# A nanobody against a DUF4440 domain-containing protein

Our target was a DUF4440 domain-containing protein from Hyphomicrobiales.

Target sequence: MILPRKFLASAGSRPIARRPHLAVMTAALFFAATFWPAGPARAAANDAEARAIFDKFIAAQNAHSANDVKAMLWNSPSTLLFARGIETRGRDAVADRFKAYYEGTWHLEPDMSKFHVAVISNEVMQVLVPIVFTRGLPGKPPQQNTFLISQTYVQDADGWHVASILPVANTELK

Starting nanobody, numbered sequentially along the chain: DVQLQESGGGLVQAGGSLRLSCAASGSFSDFFIIGWWRQAPGKEREFVARILDMVAIKLADSVKGRFTISIDSAENTLALQMNRLKPEDTAVYYCFADDGGEYWGQGTQVTVSS

Here is the predicted structure of the unmutated complex.
């Protein structure tokens, strides 16, 4: 008498002998037969995408949302946070490390005027940006430090994800 | 190459207080973990208190409410304030720091008599 929730989604949706998907495939062949010059429009789109990913990640950090941060991390055993001499690998472990930081004062203020994007491939981007970290113990005055932060973004079937986070000490951007 | 040096150990009556200090050859803000461990005779070294990345304090349950960990900015030292000391707090206390390498001080003896 009790129905699994899976049955509610699948049974009523058997749509369709009518599948015009073949027409879409033939249109793609004609597009691929022409040359498409790489240009500033594709580079500008990648820059805007990298900025959007970064802004969302900083917002999640400043909201102290371990769940939102975890959702943005690459789901791989190779996902990396390496800071303070400590290597943390894997999405869950990296999210847990940030969750621990949220027990105190933790606030990030990037200097977006110095935000740099390197497009490595269609599926990989790297950003470099100075960030002012405001960090403090519970109930104590916080301290501020500026770090140059490198992040690598990878794209998979679910979209863009943060794959690595590396502070590069007090190195100024040139 | 980090060097840690503890001071402030000694003999104290139960209910008394001691303040331990640890000086480092570098800035404490450069470490992922800084803190205090202790070892009683015949026992394994045990956690007392730590600061994670200058943000998160943790104390062992056995010392919560009695011990306070802090950084003295003027002296550039890591401090452990120990109040309402008990005989079971008797141990060698070690300063610890971790930046990917683990660094231990030589230890300072704390003895609490009834």
């Amino acid at each position: 008498m009790i129905l699994p929730r899976k049955f509610l989604a699948s049974a009523g949706s058997r749509p369709i002998a009518r599948r015009p998907h073949l027409a879409v495939m033939t249109a793609a062949l004609f597009f691929a037969a022409t040359f498409w010059p790489a240009g500033p429009a594709r580079a500008a789109a990648n820059d805007a995408e990298a900025r959007a990913i970064f802004d969302k990640f900083i917002a999640a950090q400043n909201a102290h949302s371990a769940n939102d941060v975890k959702a943005m991390l690459w789901n791989s055993p190779s996902t990396l946070l390496f800071a303070r001499g400590i290597e943390t690998r894997g999405r869950d472990a990296v999210a847990d490390r940030f969750k621990a930081y949220y027990e105190g004062t933790w606030h990030l203020e990037p200097d977006m005027s110095k935000f740099h994007v390197a497009v490595i491939s269609n599926e990989v981007m790297q950003v470099l940006v100075p960030i002012v970290f405001t960090r403090g113990l519970p109930g104590k005055p916080p301290q501020q430090n500026t770090f140059l932060i490198s992040q690598t973004y990878v794209q998979d079937a679910d979209g863009w994800h943060v794959a690595s986070i590396l502070p590069v000490a007090n190195t100024e951007l040139k | 190459d980090v060097q840690l040096q503890e001071s402030g150990g000694g003999l104290v009556q139960a209910g008394g207080s001691l303040r331990l200090s640890c000086a480092a050859s570098g800035s404490f803000s450069d470490f992922f973990i800084i803190g205090w461990w202790r070892q009683a005779p015949g026992k394994e070294r045990e956690f007392v208190a730590r600061i994670l990345d200058m943000v998160a304090i943790k104390l062992a349950d056995s010392v919560k409410g009695r011990f306070t960990i802090s950084i003295d900015s003027a002296e550039n030292t890591l401090a452990l304030q120990m109040n309402r000391l008990k005989p079971e707090d008797t141990a060698v206390y070690y300063c610890f720091a971790d930046d990917g390498g683990e660094y231990w001080g030589q230890g300072t003896q704390v003895t609490v008599s009834s």

Every structure and binding outcome here was computed from models of the complex, and none was measured.

## Around the target's R84, G85 and I86

We began with D99T in the nanobody's CDR3, where the aspartate only grazed the target's R84, G85 and I86. This variant underperformed the baseline, our starting design, in silico. The model could not place it reliably on the target, so we had no new contacts to read. Perhaps the negative charge near an arginine was missed.

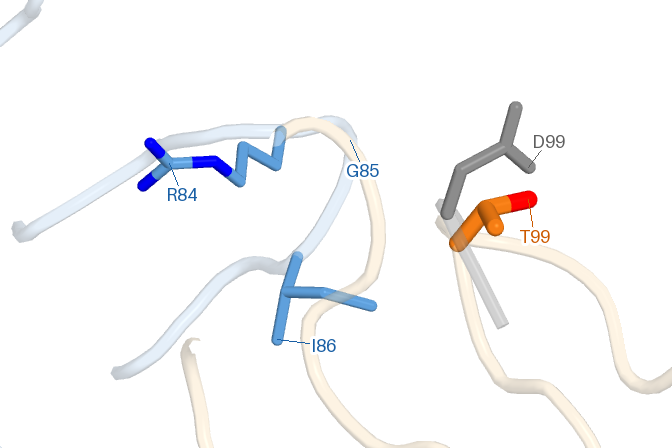
D99T beside the target's R84, G85 and I86, with the old side chain in gray, the new one in orange and target residues in blue. Dashes in these pictures mark polar contacts in a single prediction; the text follows the consensus of the predictions, so the two can differ.

Next came F31L in CDR1, where the phenylalanine brushed the target's R84. Predicted binding was reduced, and the docking was uncertain. So light a contact did not explain the loss.

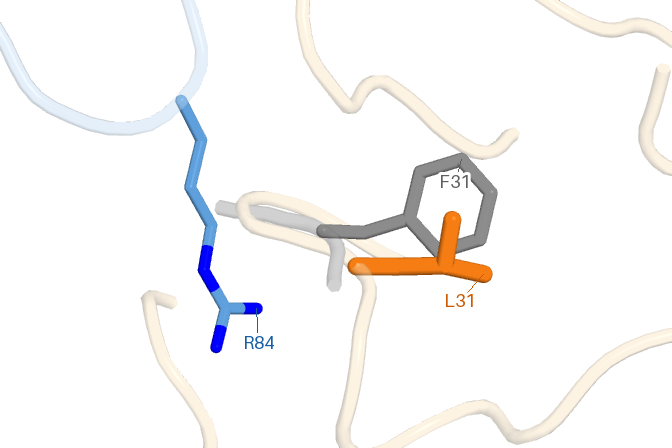
F31L near the target's R84.

G100Y put an aromatic ring on a CDR3 glycine at the fringe of the target's G85 and I86. It came out behind in the prediction, without a dependable binding mode. The loop may have needed glycine's small size or backbone freedom.

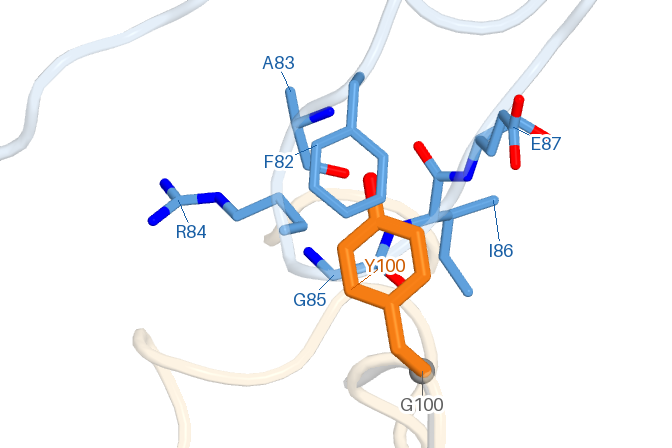
G100Y laid onto the baseline pose, beside target residues F82 to E87.

S29G+G100F changed that same glycine along with CDR1's S29, which made a backbone hydrogen bond with the target's R84. The pair was computed to be unfavorable, and its placement was unresolved. Crowding at the binder's position 100 was plausible again, but a looser CDR1 could also have been responsible.

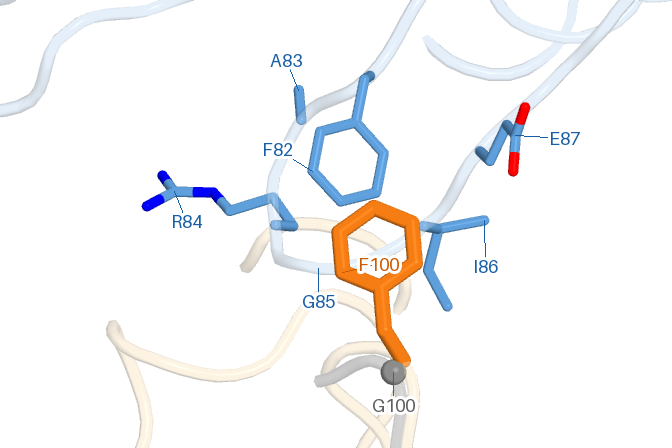
The G100F mutation laid onto the baseline pose, beside target residues F82 to E87.

D99E lengthened the CDR3 aspartate bordering the target's R84, G85 and I86 while keeping its charge. The variant was predicted to bind more weakly, with no trustworthy pose. Charge alone was therefore not enough, and the aspartate's particular shape may have mattered in this loop.

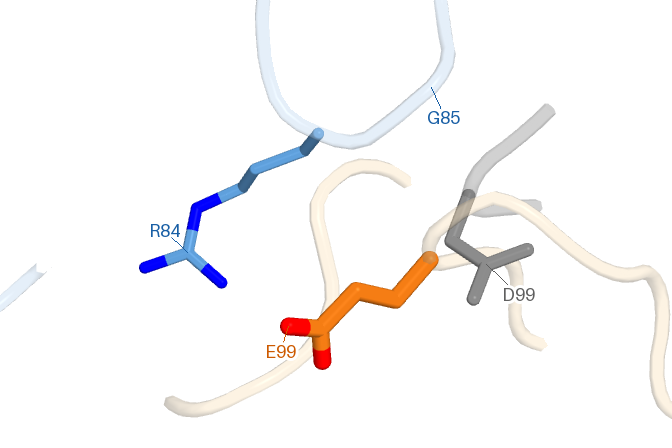
D99E next to the target's R84 and G85.

## CDR2 and CDR3, from the target's Y101 outward

In CDR2, V55 rested against the target's Y101, G104 and R135, and V55T swapped one of its methyl groups for a hydroxyl. This underperformed in silico and gave no reliable complex. Since the two residues are similar in shape, the site probably preferred a nonpolar surface.

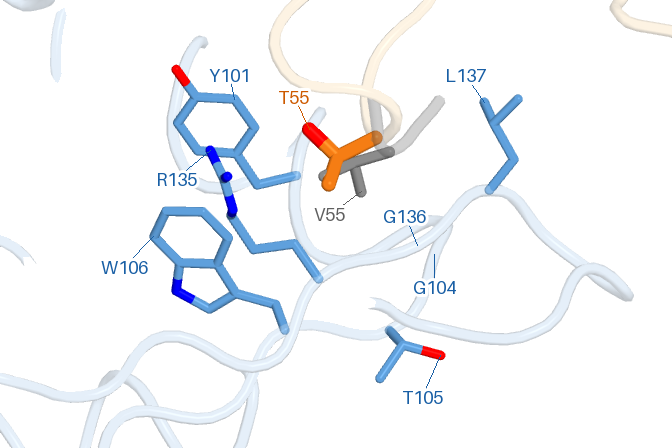
V55T among the target's Y101, G104, R135 and their neighbors.

V55G removed the side chain lying against those same target residues. Predicted binding was reduced, with the orientation left in doubt. Like the threonine result, this suggested that valine's hydrophobic contact was useful.

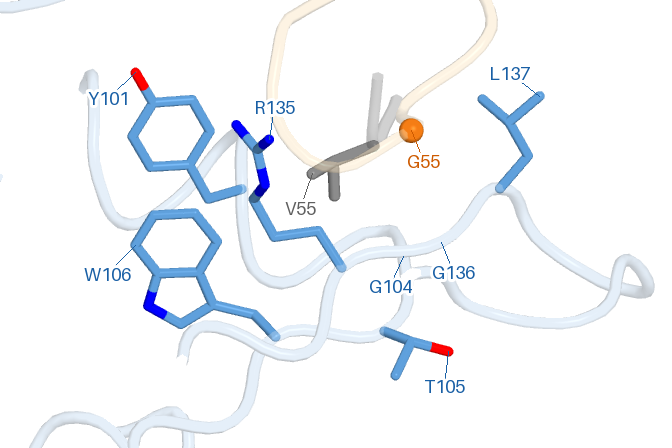
V55G laid onto the baseline pose, near the target's Y101, G104 and R135.

L52I+G100P altered the CDR2 leucine that leaned on the target's Y101, plus the CDR3 glycine near the target's G85 and I86. The combination came out behind in the prediction and did not dock convincingly. Isoleucine branches closer to the backbone and proline restricts a loop, so either could have been responsible.

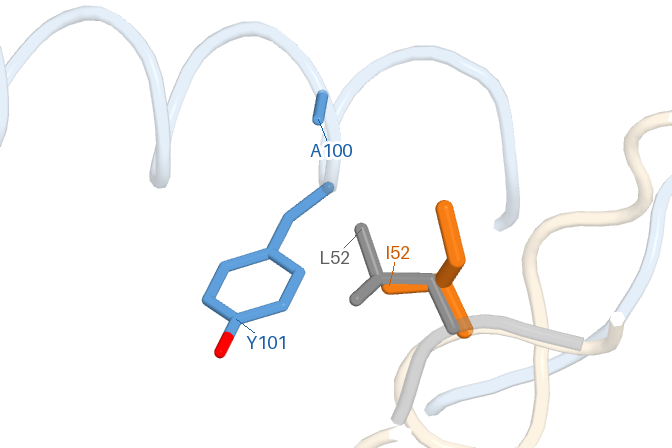
The L52I mutation laid onto the baseline pose, facing the target's A100 and Y101.

Back in CDR3, D99G stripped away the side chain that skimmed the target's R84, G85 and I86. It was computed to be unfavorable, and no pose could be trusted. With three different replacements faring alike, the aspartate may have supported this loop's shape in ways its faint contacts did not reveal.

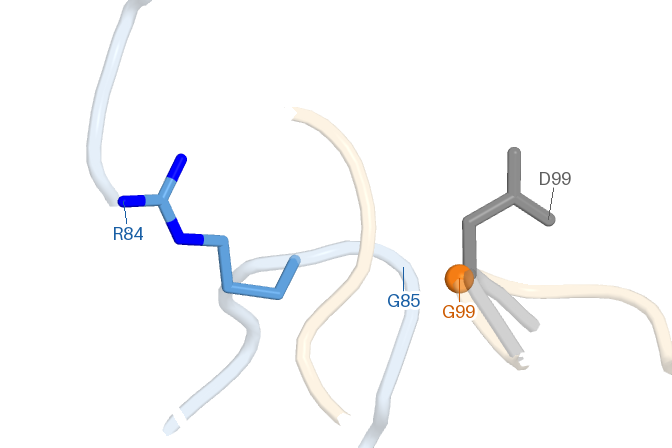
D99G laid onto the baseline pose, near the target's R84 and G85.

L52V shortened the CDR2 leucine that met the target's Y101. The variant was predicted to bind more weakly, and its position was uncertain. Leucine's reach and shape likely suited the tyrosine ring better than a side chain branching near the backbone.

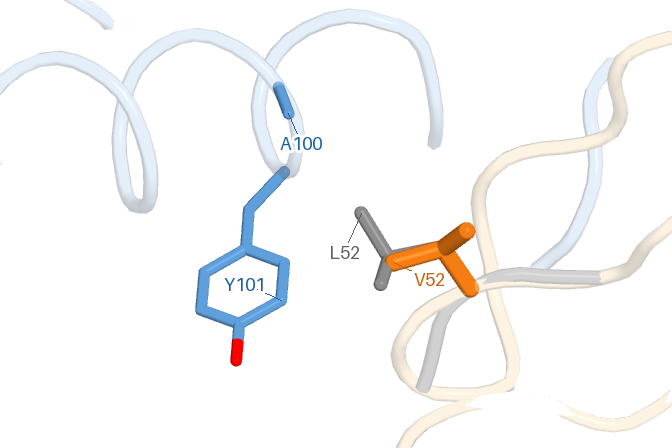
L52V laid onto the baseline pose, opposite the target's A100 and Y101.

M54G removed a CDR2 methionine in marginal contact with the target's G136, L137 and Q143. It underperformed in silico, again without a settled binding mode. One possibility was that glycine loosened the loop carrying the neighboring contacts.

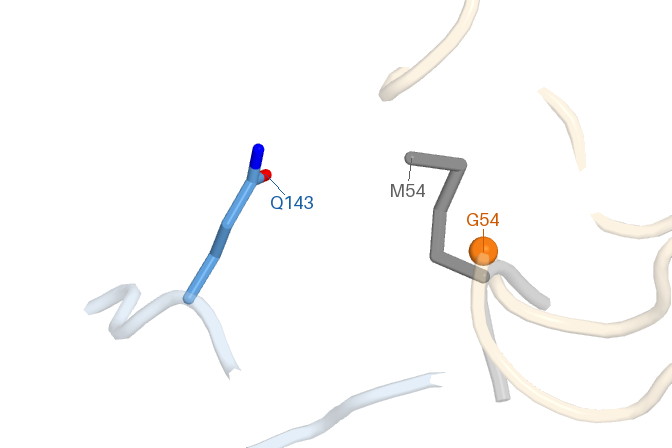
M54G laid onto the baseline pose, near the target's Q143.

## CDR1 and CDR3, around the target's arginines

F31V placed a small, branched residue where CDR1's phenylalanine grazed the target's R84. Predicted binding was reduced, and the complex was poorly defined. As with leucine here, the contacts offered no explanation, though the ring may have helped shape the starting loop.

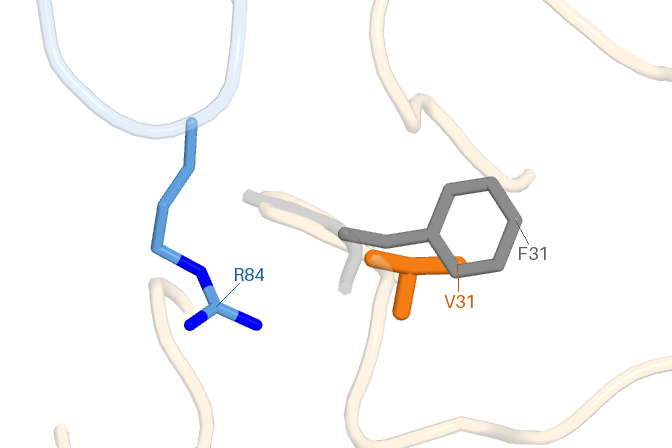
F31V beside the target's R84.

F32G removed the adjacent CDR1 ring, which pressed against the target's R84, I86 and R97. This variant outperformed the baseline in silico by a large margin and became the new baseline.

The binder's G32 now formed a hydrogen bond with the target's R84, backbone to backbone. In CDR2, D53 lost its salt bridge to the target's R135, but gained one to R97 and a backbone hydrogen bond with R135. The binder's D98 also settled against the target's I86. The ring had probably been an obstacle, and removing it may have let the main chains meet and the surrounding loops reseat.

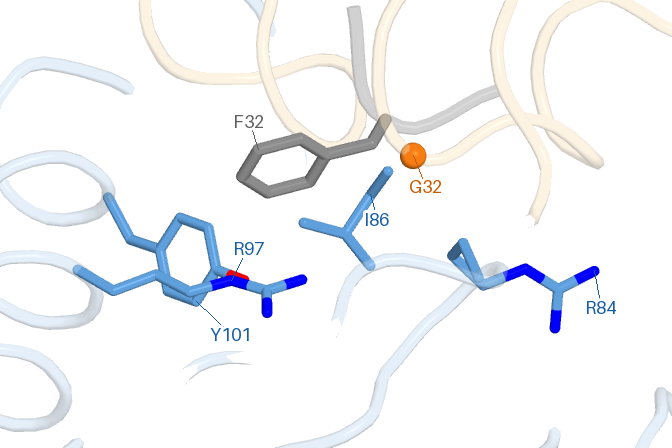
F32G among the target's R84, I86, R97 and Y101.

On this baseline, D99Q exchanged the CDR3 aspartate, now brushing only the target's R84 and G85, for a neutral amide. Predicted binding was essentially unchanged, and we kept the aspartate. Glutamine made the same faint contacts, while the binder's D53 gained contact with the target's R84. The charge seemed dispensable here, although both the replacement and the background differed from the earlier tests.

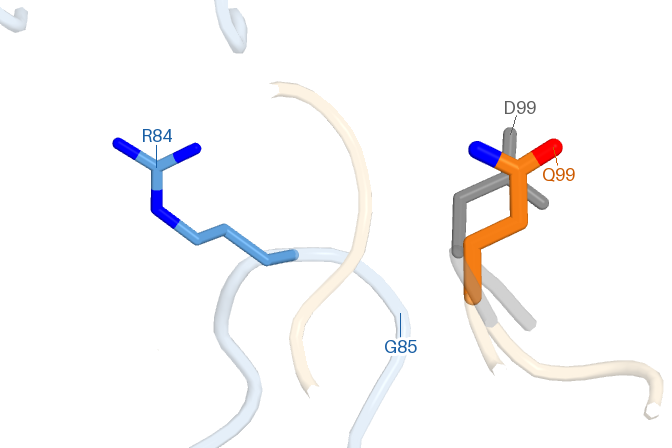
D99Q near the target's R84 and G85.

S29W introduced a large ring system into CDR1, where the serine by now only skimmed the target's R84. The variant was predicted to bind more tightly, and it became the baseline.

W29 made a backbone hydrogen bond with the target's R84 and lay against R135 and Q143. The binder's M54 also gained a hydrogen bond between its main chain and that of the target's L137. Tryptophan's broad face suits the long side chains of arginine and glutamine, and it likely covered surface that serine could not reach.

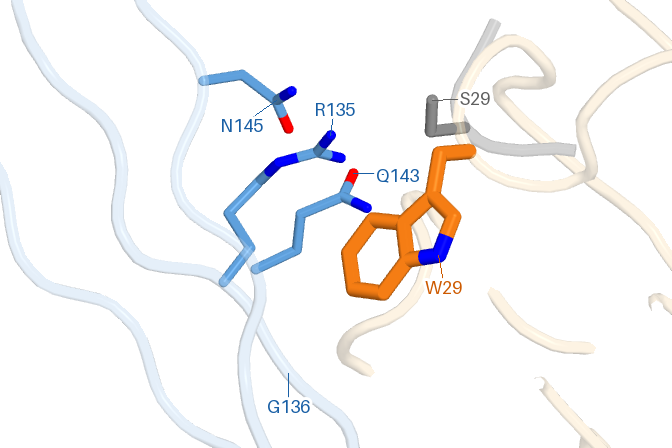
S29W beside the target's R135, G136, Q143 and N145.

F31L+D98K changed the CDR1 phenylalanine at the edge of the target's R84 and reversed the charge of the CDR3 residue resting on the target's I86. The pair came out ahead in the prediction and was carried forward.

L31 still only grazed the target's R84, and K98 still lay against its I86, so the contacts did not explain the gain. Lysine's long hydrocarbon stem might suit an isoleucine better than aspartate does. However, F31L had been unfavorable alone in the starting design, and neither mutation was tested singly on this baseline, so we could credit only the pair.

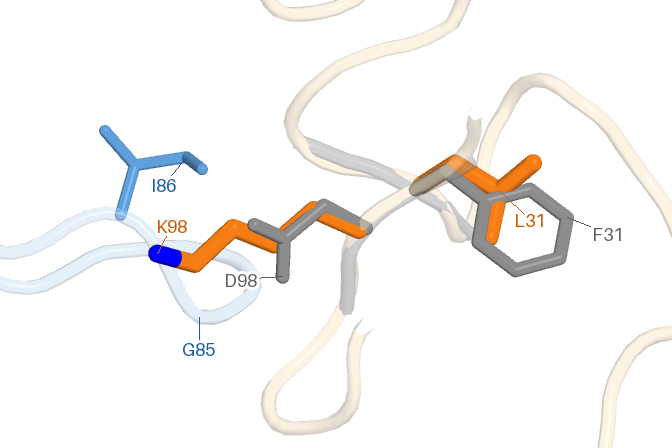
F31L+D98K, with the target's G85 and I86.

## The whole interface

The best design was S29W+F31L+F32G+D98K. It far outperformed the starting nanobody in silico, and its interface was modeled with confidence.

Final sequence: DVQLQESGGGLVQAGGSLRLSCAASGSFWDLGIIGWWRQAPGKEREFVARILDMVAIKLADSVKGRFTISIDSAENTLALQMNRLKPEDTAVYYCFAKDGGEYWGQGTQVTVSS

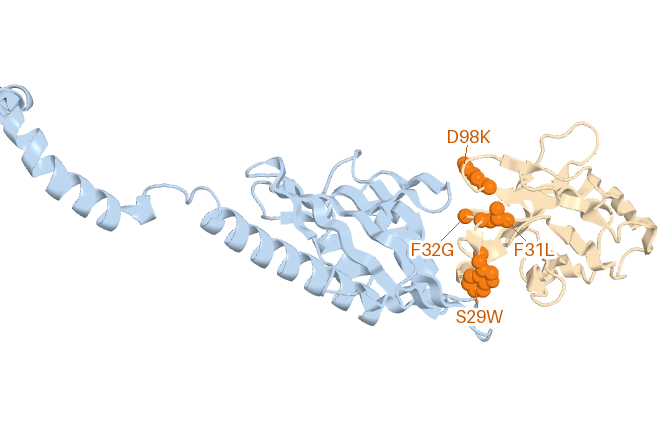
The final complex, with the target in pale blue, the binder in pale orange and the side chains that differ from the start as orange spheres.

So what did this target want? Along its R84, G85 and I86, the predictions favored close backbone contact. The binder's G32 and D99 hydrogen-bonded to the main chain of the target's R84 and G85, respectively, while the binder's I33 and K98 covered I86. A large aromatic suited binder position 29, where the final tryptophan lay against the target's R135, G136 and Q143, its backbone hydrogen bond now with R135.

In CDR2, the predictions favored keeping nonpolar L52 and V55 against the target's Y101, and M54 over glycine. The binder's D53 supplied a salt bridge to the target's R97 and hydrogen bonds with Y101 and R135, while its I51, I57 and framework I71 gathered around the target's L137. Those four binder residues were never mutated, so the case for an acid at 53 and hydrophobic side chains at the others rested on modeled contacts alone.

The predictions argued against a bulky ring at binder position 32, a shorter side chain at 52, and a polar or absent one at 55. On the starting design they also disfavored a ring at 100, smaller residues at 31, and threonine, glutamate or glycine at 99. Positions 31 and 99 each accepted a change later, so those warnings may depend on the surrounding loops.